# A minibinder against an Octopus UspA domain-containing protein

The starting design was a 63-residue minibinder that laid its third strand along a UspA domain-containing protein from Octopus.

Target sequence: MAAAPESAAMESDQKDSRVIAIAIDERDVAESAFQWYLDNLQRKDDFVVLIHILEYPSILMPTVSVLQQILHEMDEKLDTVEERCKEHLQKLQIKGKFRTGAGKSGPLIVDIAKQERATMIVMGSKGRGHTRRTLMGSVSDFVVHHSPIPVLVYRPLNATGKH

Starting binder sequence: MSEAEELVEIAKELKKEYGLKYNEFTVSVKEEGEEMSLNIKVEKKDGKTYVEVTFTIKRTSYV

Folding the sequences together gives this model.
């Protein structure tokens, strides 16, 4: 019985597609970061994962009743966020995947980006730009310091736009 | 009782039973398009028990 010729396993390299995790929220800076990505960084083969996290801190010494209330509130607010995200993306004619969550934003953004095997995280620096005392908000600071994935932090010009 | 309420009840029982014996434990539920977890940290300091709870919800959606 003649052995069939073995063809070399020629698997296509999937590195020609990037997975871009873009953190968005209700702040104008996050929307500007998404627009900046579209204008300056986007490649035709990019797959975009939009991430929107509701911030919830740890709870100290909670009762069961408080835990139940918070869990129900998280569910309800996430349903609302998902509806708004769908409407927004449909208006922009963007098809894709989005990830929502509730908890600590920094850790969740990194975790979701890792789950999605993102090659890059794009996010805004923060929603407050009046002072120059800090360059980054606490969420973007956490992501930059803890992400094993390249992070791009968009810093918009002041509202005055001078210089 | 919803799955979320069952998660909370389980976490309550685990905290009550093991909060004095363990420093940290997590309860997780995974369902269609949603992952939920409850992390409980217990620390004894100066004769007092300090409990910190963190909820995490992750969802997957599409357009």
């Amino acid at each position: 019985m003649a052995a069939a010729p073995e063809s070399a396993a020629m698997e296509s390299d999937q590195k020609d597609s990037r997975v871009i995790a873009i953190a968005i929220d209700e702040r104008d800076v996050a929307e500007s970061a998404f627009q900046w990505y579209l204008d300056n960084l986007q490649r035709k083969d990019d797959f975009v994962v939009l991430i929107h996290i509701l911030e919830y801190p740890s709870i100290l010494m909670p009762t069961v009743s408080v835990l139940q209330q918070i869990l129900h509130e998280m569910d309800e607010k996430l349903d609302t966020v998902e509806e708004r995200c769908k409407e927004h993306l449909q208006k922009l004619q963007i098809k894709g995947k989005f990830r929502t969550g509730a908890g600590k934003s920094g850790p969740l953004i990194v975790d979701i980006a890792k789950q999605e095997r993102a090659t890059m995280i794009v996010m805004g620096s923060k929603g407050r730009g009046h002072t120059r005392r800090t360059l980054m908000g606490s969420v973007s600071d956490f992501v930059v310091h803890h992400s094993p994935i390249p992070v791009l932090v968009y810093r918009p010009l002041n509202a005055t736009g001078k210089h | 009782m919803s799955e979320a309420e069952e998660l909370v009840e389980i976490a309550k029982e685990l905290k009550k039973e093991y909060g004095l014996k363990y420093n940290e434990f997590t309860v997780s539920v995974k369902e269609e398009g949603e992952e939920m977890s409850l992390n409980i940290k217990v620390e004894k300091k100066d004769g007092k028990t300090y409990v910190e709870v963190t909820f995490t919800i992750k969802r997957t959606s599409y357009v």

The strand made backbone hydrogen bonds from binder V51, V53, I57 and R59 to target M61, I59, A102 and T100, respectively. Binder V53, F55 and I57 rested against the hydrophobic face of a target helix, from L67 to L78, while binder K58 and R59 formed salt bridges. The binder's tail continued along target G96 to R99, and its N-terminal region touched target V64, Q68 and L71.

All structures and binding effects described here were computed, and none was measured. Each mutant was made from the best design so far, called the reference, and compared with it.

## The N-terminal region and the end of strand 3

The mutant carrying K12->Q, R59->Q, S61->R and Y62->F was strongly disfavored by the calculation. Binder R59 had formed salt bridges with target D75, D79 and E82; glutamine kept the backbone bonds but lost this charge pairing. R61 reached target E82 while giving up a backbone bond to F98, which binder F62 now touched. Q12 lost contact with target V64. The missing salt bridges probably mattered, although the mutations were not separated here.

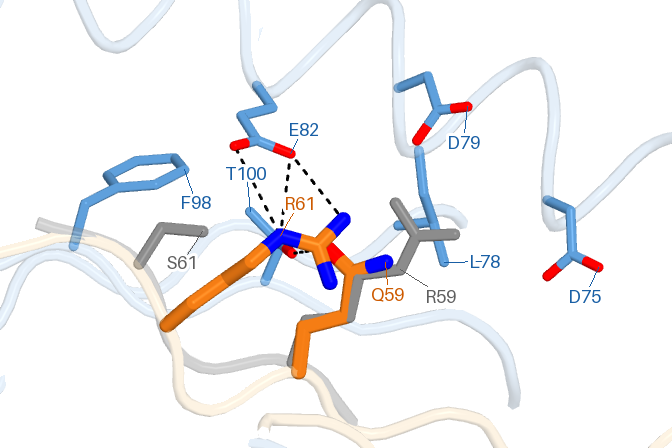
Binder R59->Q and S61->R near target D75, D79, E82 and F98, with old side chains in gray, new ones in orange and target residues in blue. Each close-up shows one of several predicted models, with close polar atoms joined by dashes; a bond that most other predictions lack is treated as absent in the text.

A4->I was predicted to be harmless but no improvement, so it was not kept. Alanine and isoleucine both lay against target L71, and the larger side chain found no additional partner.

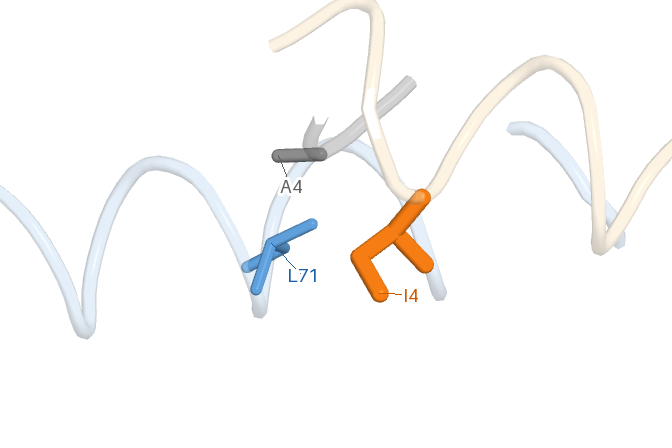
Binder A4->I beside target L71.

For E5->D, the computed effect was neutral, and the reference stayed. Neither acid made a lasting contact with the target. Elsewhere, binder Y18 came to rest on target M61, and binder V63 left target K86.

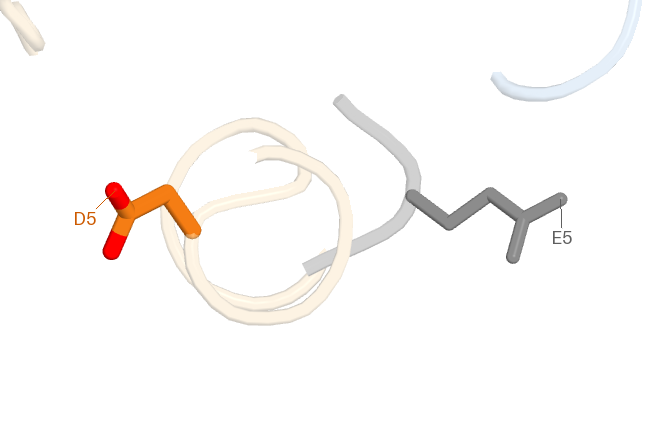
Binder E5->D, with the old binder overlaid on the new pose and no target residue near enough to draw.

Together, A4->V, Y50->L, K58->Q and T60->I were predicted to be very harmful. The binder sat differently, with L50 against target R99. Binder K58 had paired with target D111 and lain across L108 and I112, T60 had hydrogen-bonded to target R99, and A4 had touched target L71. Their replacements kept none of these contacts, but with the whole pose altered, no single mutation could be blamed.

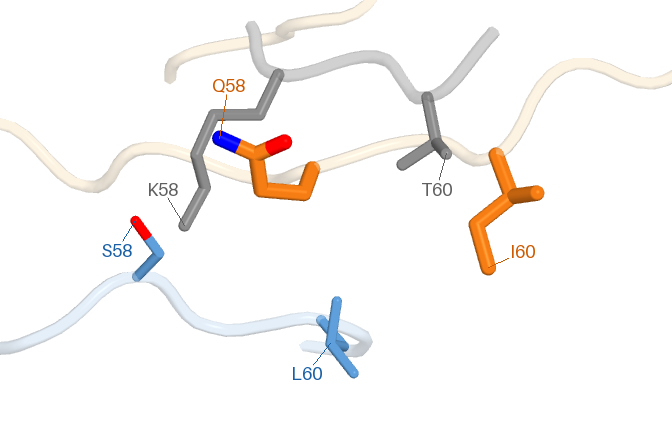
Binder K58->Q and T60->I with target S58 and L60, the old binder overlaid on the new pose.

## Strand 3, its neighbors and the tail

The calculation disfavored the combination of V51->L, E52->V, Y62->Q and V63->W. Binder L51 preserved the backbone bond to target M61, but V52 could not replace glutamate's hydrogen bond to target S58. In the tail, W63 still lay against target K86, L89 and F98 but lost the backbone bond to G96, and Q62 had no stable partner. The added bulk apparently did not make up for the lost hydrogen bonds.

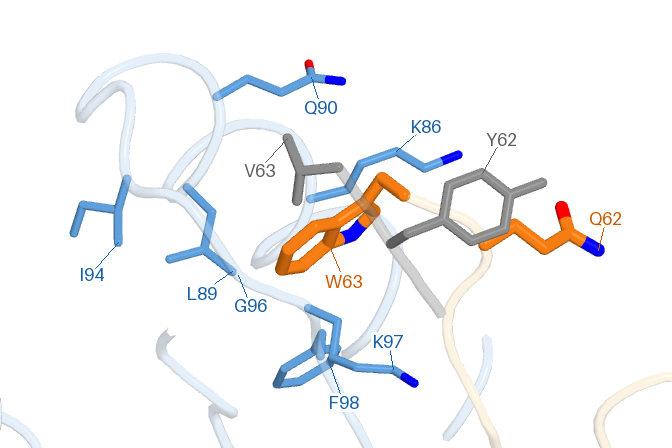
Binder V63->W and Y62->Q near target K86, L89, G96 and F98.

T56->V was computed to make little difference and was not carried forward. Valine has nearly the shape of threonine, with a methyl in place of the hydroxyl, and it met target L108 just as threonine had. This suggested that the hydroxyl contributed little.

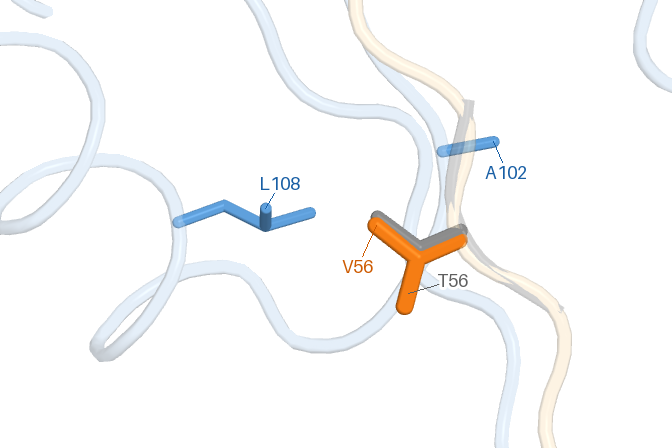
Binder T56->V beside target A102 and L108.

R59->Y was computed to be unfavorable. Tyrosine retained the backbone bonds to target R99 and T100 and the contact with L78, but offered only a hydrogen bond to D75 where arginine had made salt bridges with D75, D79 and E82. Since this mutation stood alone, it gave good grounds to infer that the acidic patch preferred a positive charge to a neutral hydrogen-bond donor.

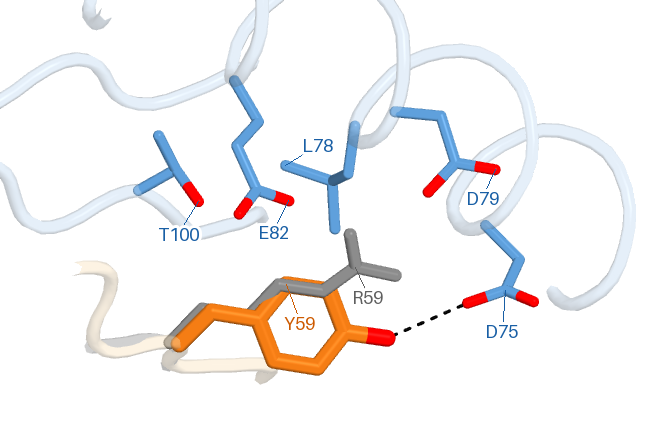
Binder R59->Y among target D75, L78, D79, E82 and T100.

A mutant with K12->W, I57->S, S61->R and V63->T was disfavored by the calculation. Binder S57 held the backbone bond to target A102, but the small polar side chain no longer covered M74 and L78. T63 let go of the target, and binder T60 lost its hydrogen bond to target R99. New contacts, from W12 to target P62 and from R61 to target D79 and E82, seemed insufficient to offset these losses.

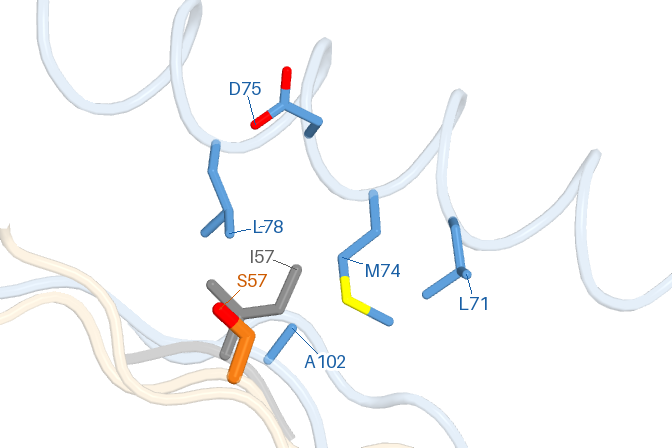
Binder I57->S near target M74, L78 and A102.

V51->D was predicted to be very harmful. Valine had paired its backbone with target M61; the mutant bound in another arrangement, with D51 hydrogen-bonded to target T100 and close to the like charge of D75. Aspartate is a poor strand former and is costly to shield from water, which may explain why it lost a pairing that leucine had preserved.

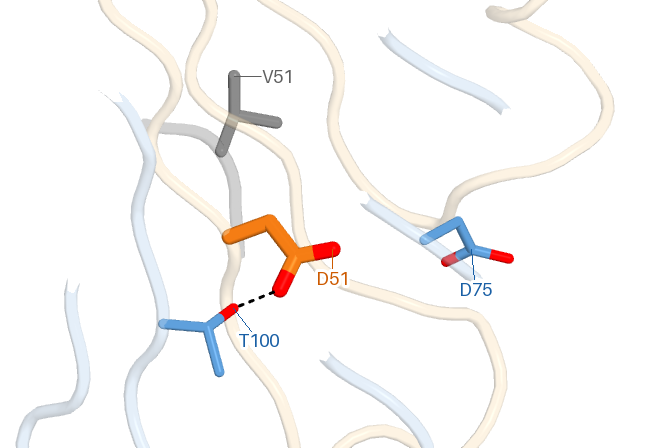
Binder V51->D with target D75 and T100, the old binder overlaid on the new pose.

The calculation strongly disfavored F55->R and could no longer place the binder reliably. Phenylalanine had sat among target I59, L67, I70, L71 and M74. These nonpolar side chains offer nothing to balance a charge, so arginine was probably too costly to bury there.

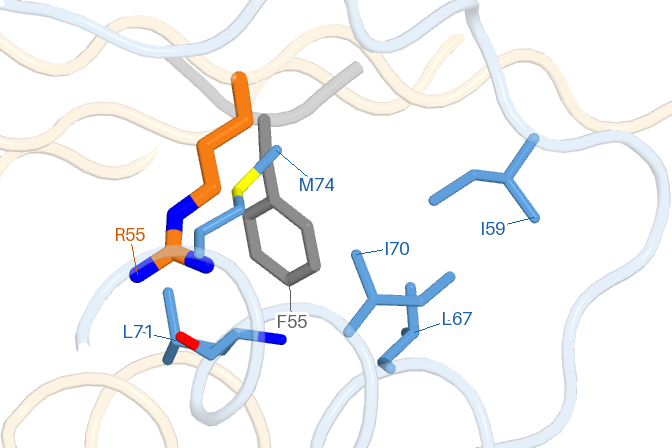
Binder F55->R superimposed on the earlier pose, among target I59, L67, I70, L71 and M74.

Combining A4->D, E35->V, R59->E and S61->V was computed to be highly unfavorable. No dependable pose emerged, so the new contacts were unknown. In the old arrangement, E59 would have faced the acidic target residues D75, D79 and E82, and D4 would have met hydrophobic L71. Charge repulsion was a plausible cause, though it was not isolated.

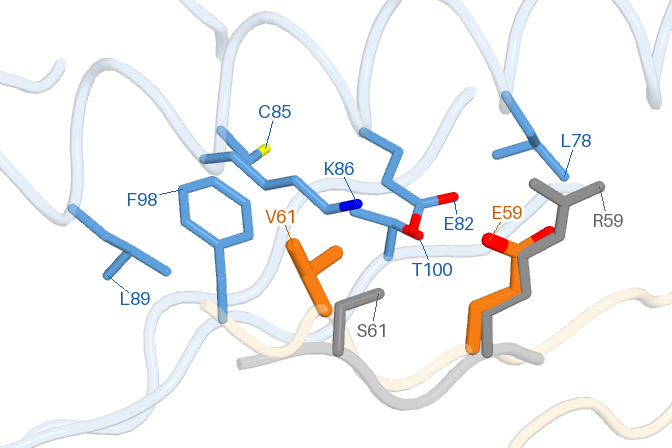
Binder R59->E and S61->V with target L78, E82, F98 and T100.

The set E35->S, M36->W, R59->Y and Y62->E was predicted to be very harmful. Binder Y59 again traded salt bridges for a hydrogen bond to target D75. W36 reached target D75 as well as L71, while S35 and E62 had little or no contact. The penalty exceeded that of R59->Y alone, suggesting a further cost from the other mutations that the contacts did not clearly explain.

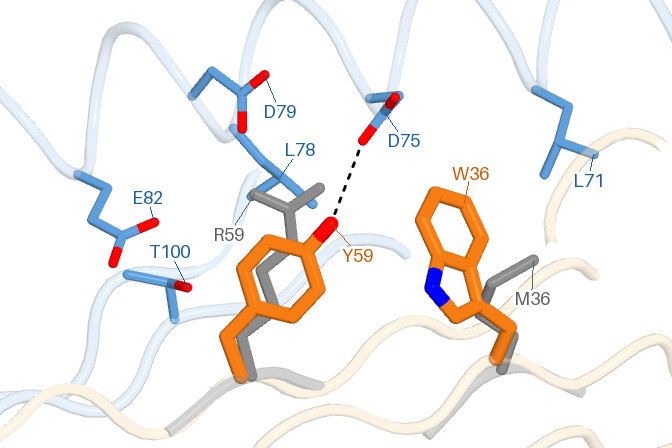
Binder R59->Y and M36->W near target L71, D75, D79 and E82.

## Along the target helix around L71 and D75

E3->L was predicted to be helpful, and this mutant became the reference. Glutamate had made no lasting contact, whereas leucine settled against target L71 and D75. Binder E6 and E35 gained hydrogen bonds to target H72 and Q115, respectively, and binder E34 no longer sat close to the like charge of D75, although V63 lost its packing against target F98. The likely benefit was more nonpolar cover for the helix and less negative charge near its acidic patch.

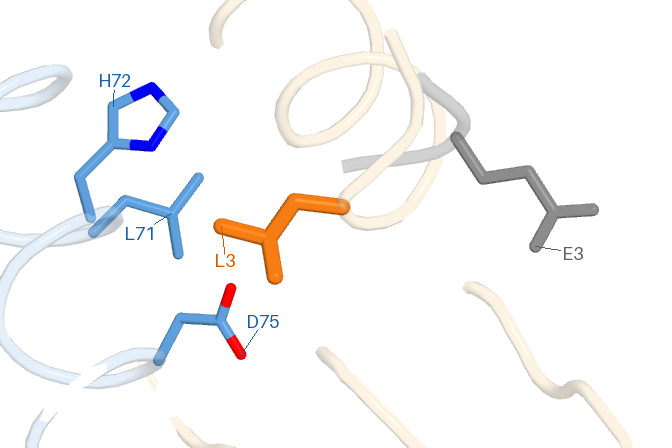
Binder E3->L beside target L71, H72 and D75, the old binder overlaid on the new pose.

Adding L7->Q, V51->T, V53->A and S61->H to that reference was computed to be highly unfavorable, and the binder's position became uncertain. Binder V51, V53 and S61 had all made backbone bonds to the target, while L7 had only grazed target L71. Alanine would offer less surface to target P62 and L67 than V53 had, and it favors strands less, but any of the mutations could have contributed.

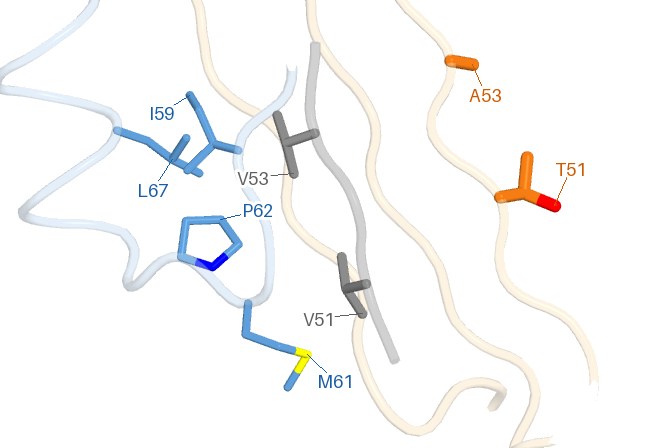
Binder V51->T and V53->A superimposed on the earlier pose, near target I59, M61, P62 and L67.

E35->R, M36->L, V53->P and T60->D were strongly disfavored as a group, with no trustworthy pose computed. Proline lacks a backbone NH and distorts strands, so it probably disturbed the pairing of binder position 53 with target I59. The mutant also replaced E35 and T60, which had hydrogen-bonded to target Q115 and R99, so proline was not the only suspect.

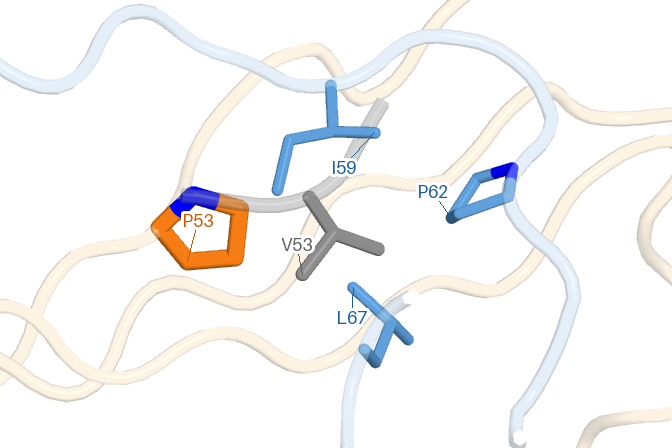
Binder V53->P superimposed on the earlier pose, near target I59, P62 and L67.

The mutant carrying F25->D, E34->K, V42->S and F55->L was favored by the calculation and became the reference, with L3 retained. Binder K34 formed a salt bridge with target D75, where glutamate had lacked a partner. L55 lost touch with target I59 but still met L67, I70, L71 and M74, and binder I57 gained contact with target L71. Neither D25 nor S42 engaged the target. The new charge pair was an appealing explanation, but its share was not tested separately.

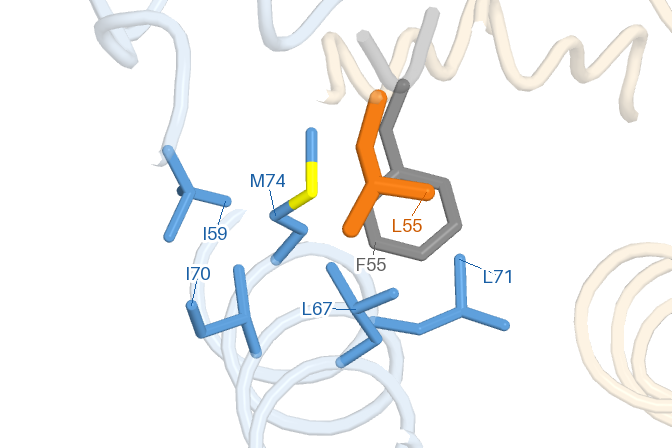
Binder F55->L among target I59, L67, I70, L71 and M74.

On this background, I10->F, L55->W, I57->F and Y62->E were predicted to be very harmful. Binder F10 lost isoleucine's contacts with target V64, L67 and Q68. W55 no longer reached target I70, and F57 gave up L71 and D75 while adding packing against A102. E62 remained peripheral. Binder V53 also came away from target L67, and E6 from H72, suggesting that the larger rings together spoiled the fit against the helix.

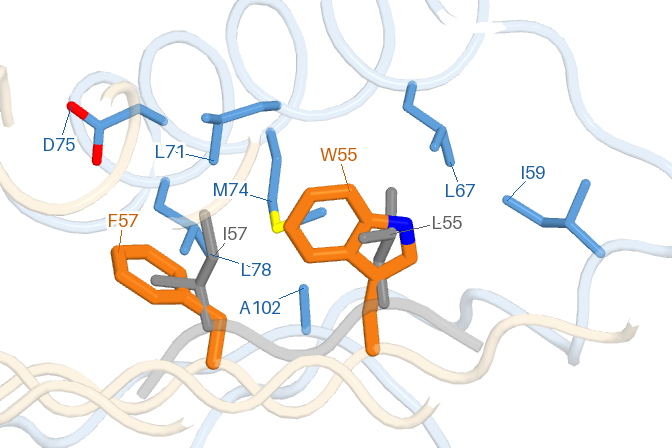
Binder I57->F and L55->W near target L67, L71, M74, L78 and A102.

The computed effect of E13->P, L14->M, E52->D and K58->M was neutral, leaving the reference unchanged. Binder M58 lost the salt bridge to target D111 but lay against I112 and Q115 as well as L108. D52 hydrogen-bonded to target S58 and the I59 backbone, M14 kept target L67 but lost V64, and P13 stayed marginal. Gains and losses may have cancelled.

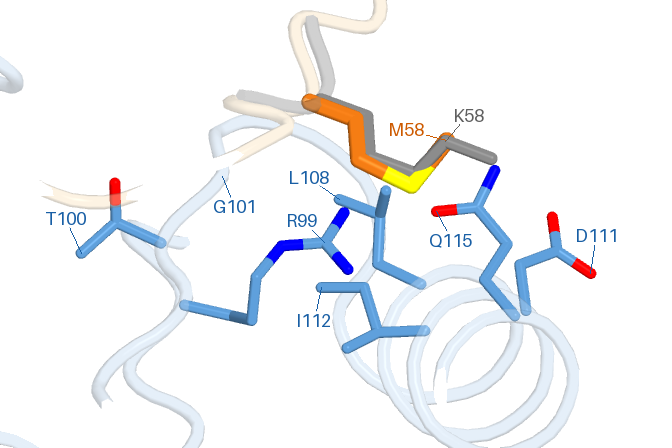
Binder K58->M near target L108, D111, I112 and Q115.

## The interface as a whole

The best design carried E3->L, F25->D, E34->K, V42->S and F55->L. It was predicted to bind better than the start, and its interface was modelled with confidence.

Final binder sequence: MSLAEELVEIAKELKKEYGLKYNEDTVSVKEEGKEMSLNIKSEKKDGKTYVEVTLTIKRTSYV

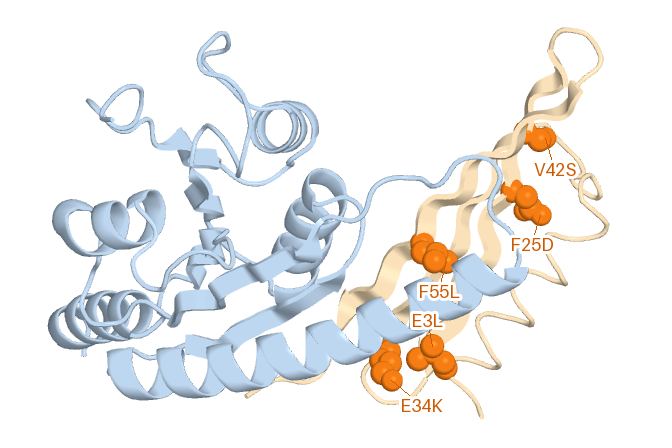
The final complex, with the target in pale blue, the binder in pale orange and side chains that differ from the start as orange spheres.

The predictions favored a binder strand whose backbone at positions 51, 53, 57 and 59 paired with the target, and whose hydrophobic side chains covered the helix from target L67 to L78. That meant valine at binder positions 51 and 53, leucine or phenylalanine at 55 and isoleucine at 57, with L3, I10 and L14 extending the nonpolar contact. They also favored positive charge toward target D75, D79 and E82, most clearly binder R59 and probably K34. Binder positions 4, 5 and 56 tolerated modest changes, methionine could stand in for K58 in one combination, and the tail beyond R59 was not among the final design's main contacts.

The clearest things to avoid, according to the predictions, were aspartate at binder position 51, arginine at 55 and loss of the positive charge at 59. Evidence from combined mutations also argued against proline or alanine at 53, serine at 57, and larger aromatic side chains placed together at 10, 55 and 57.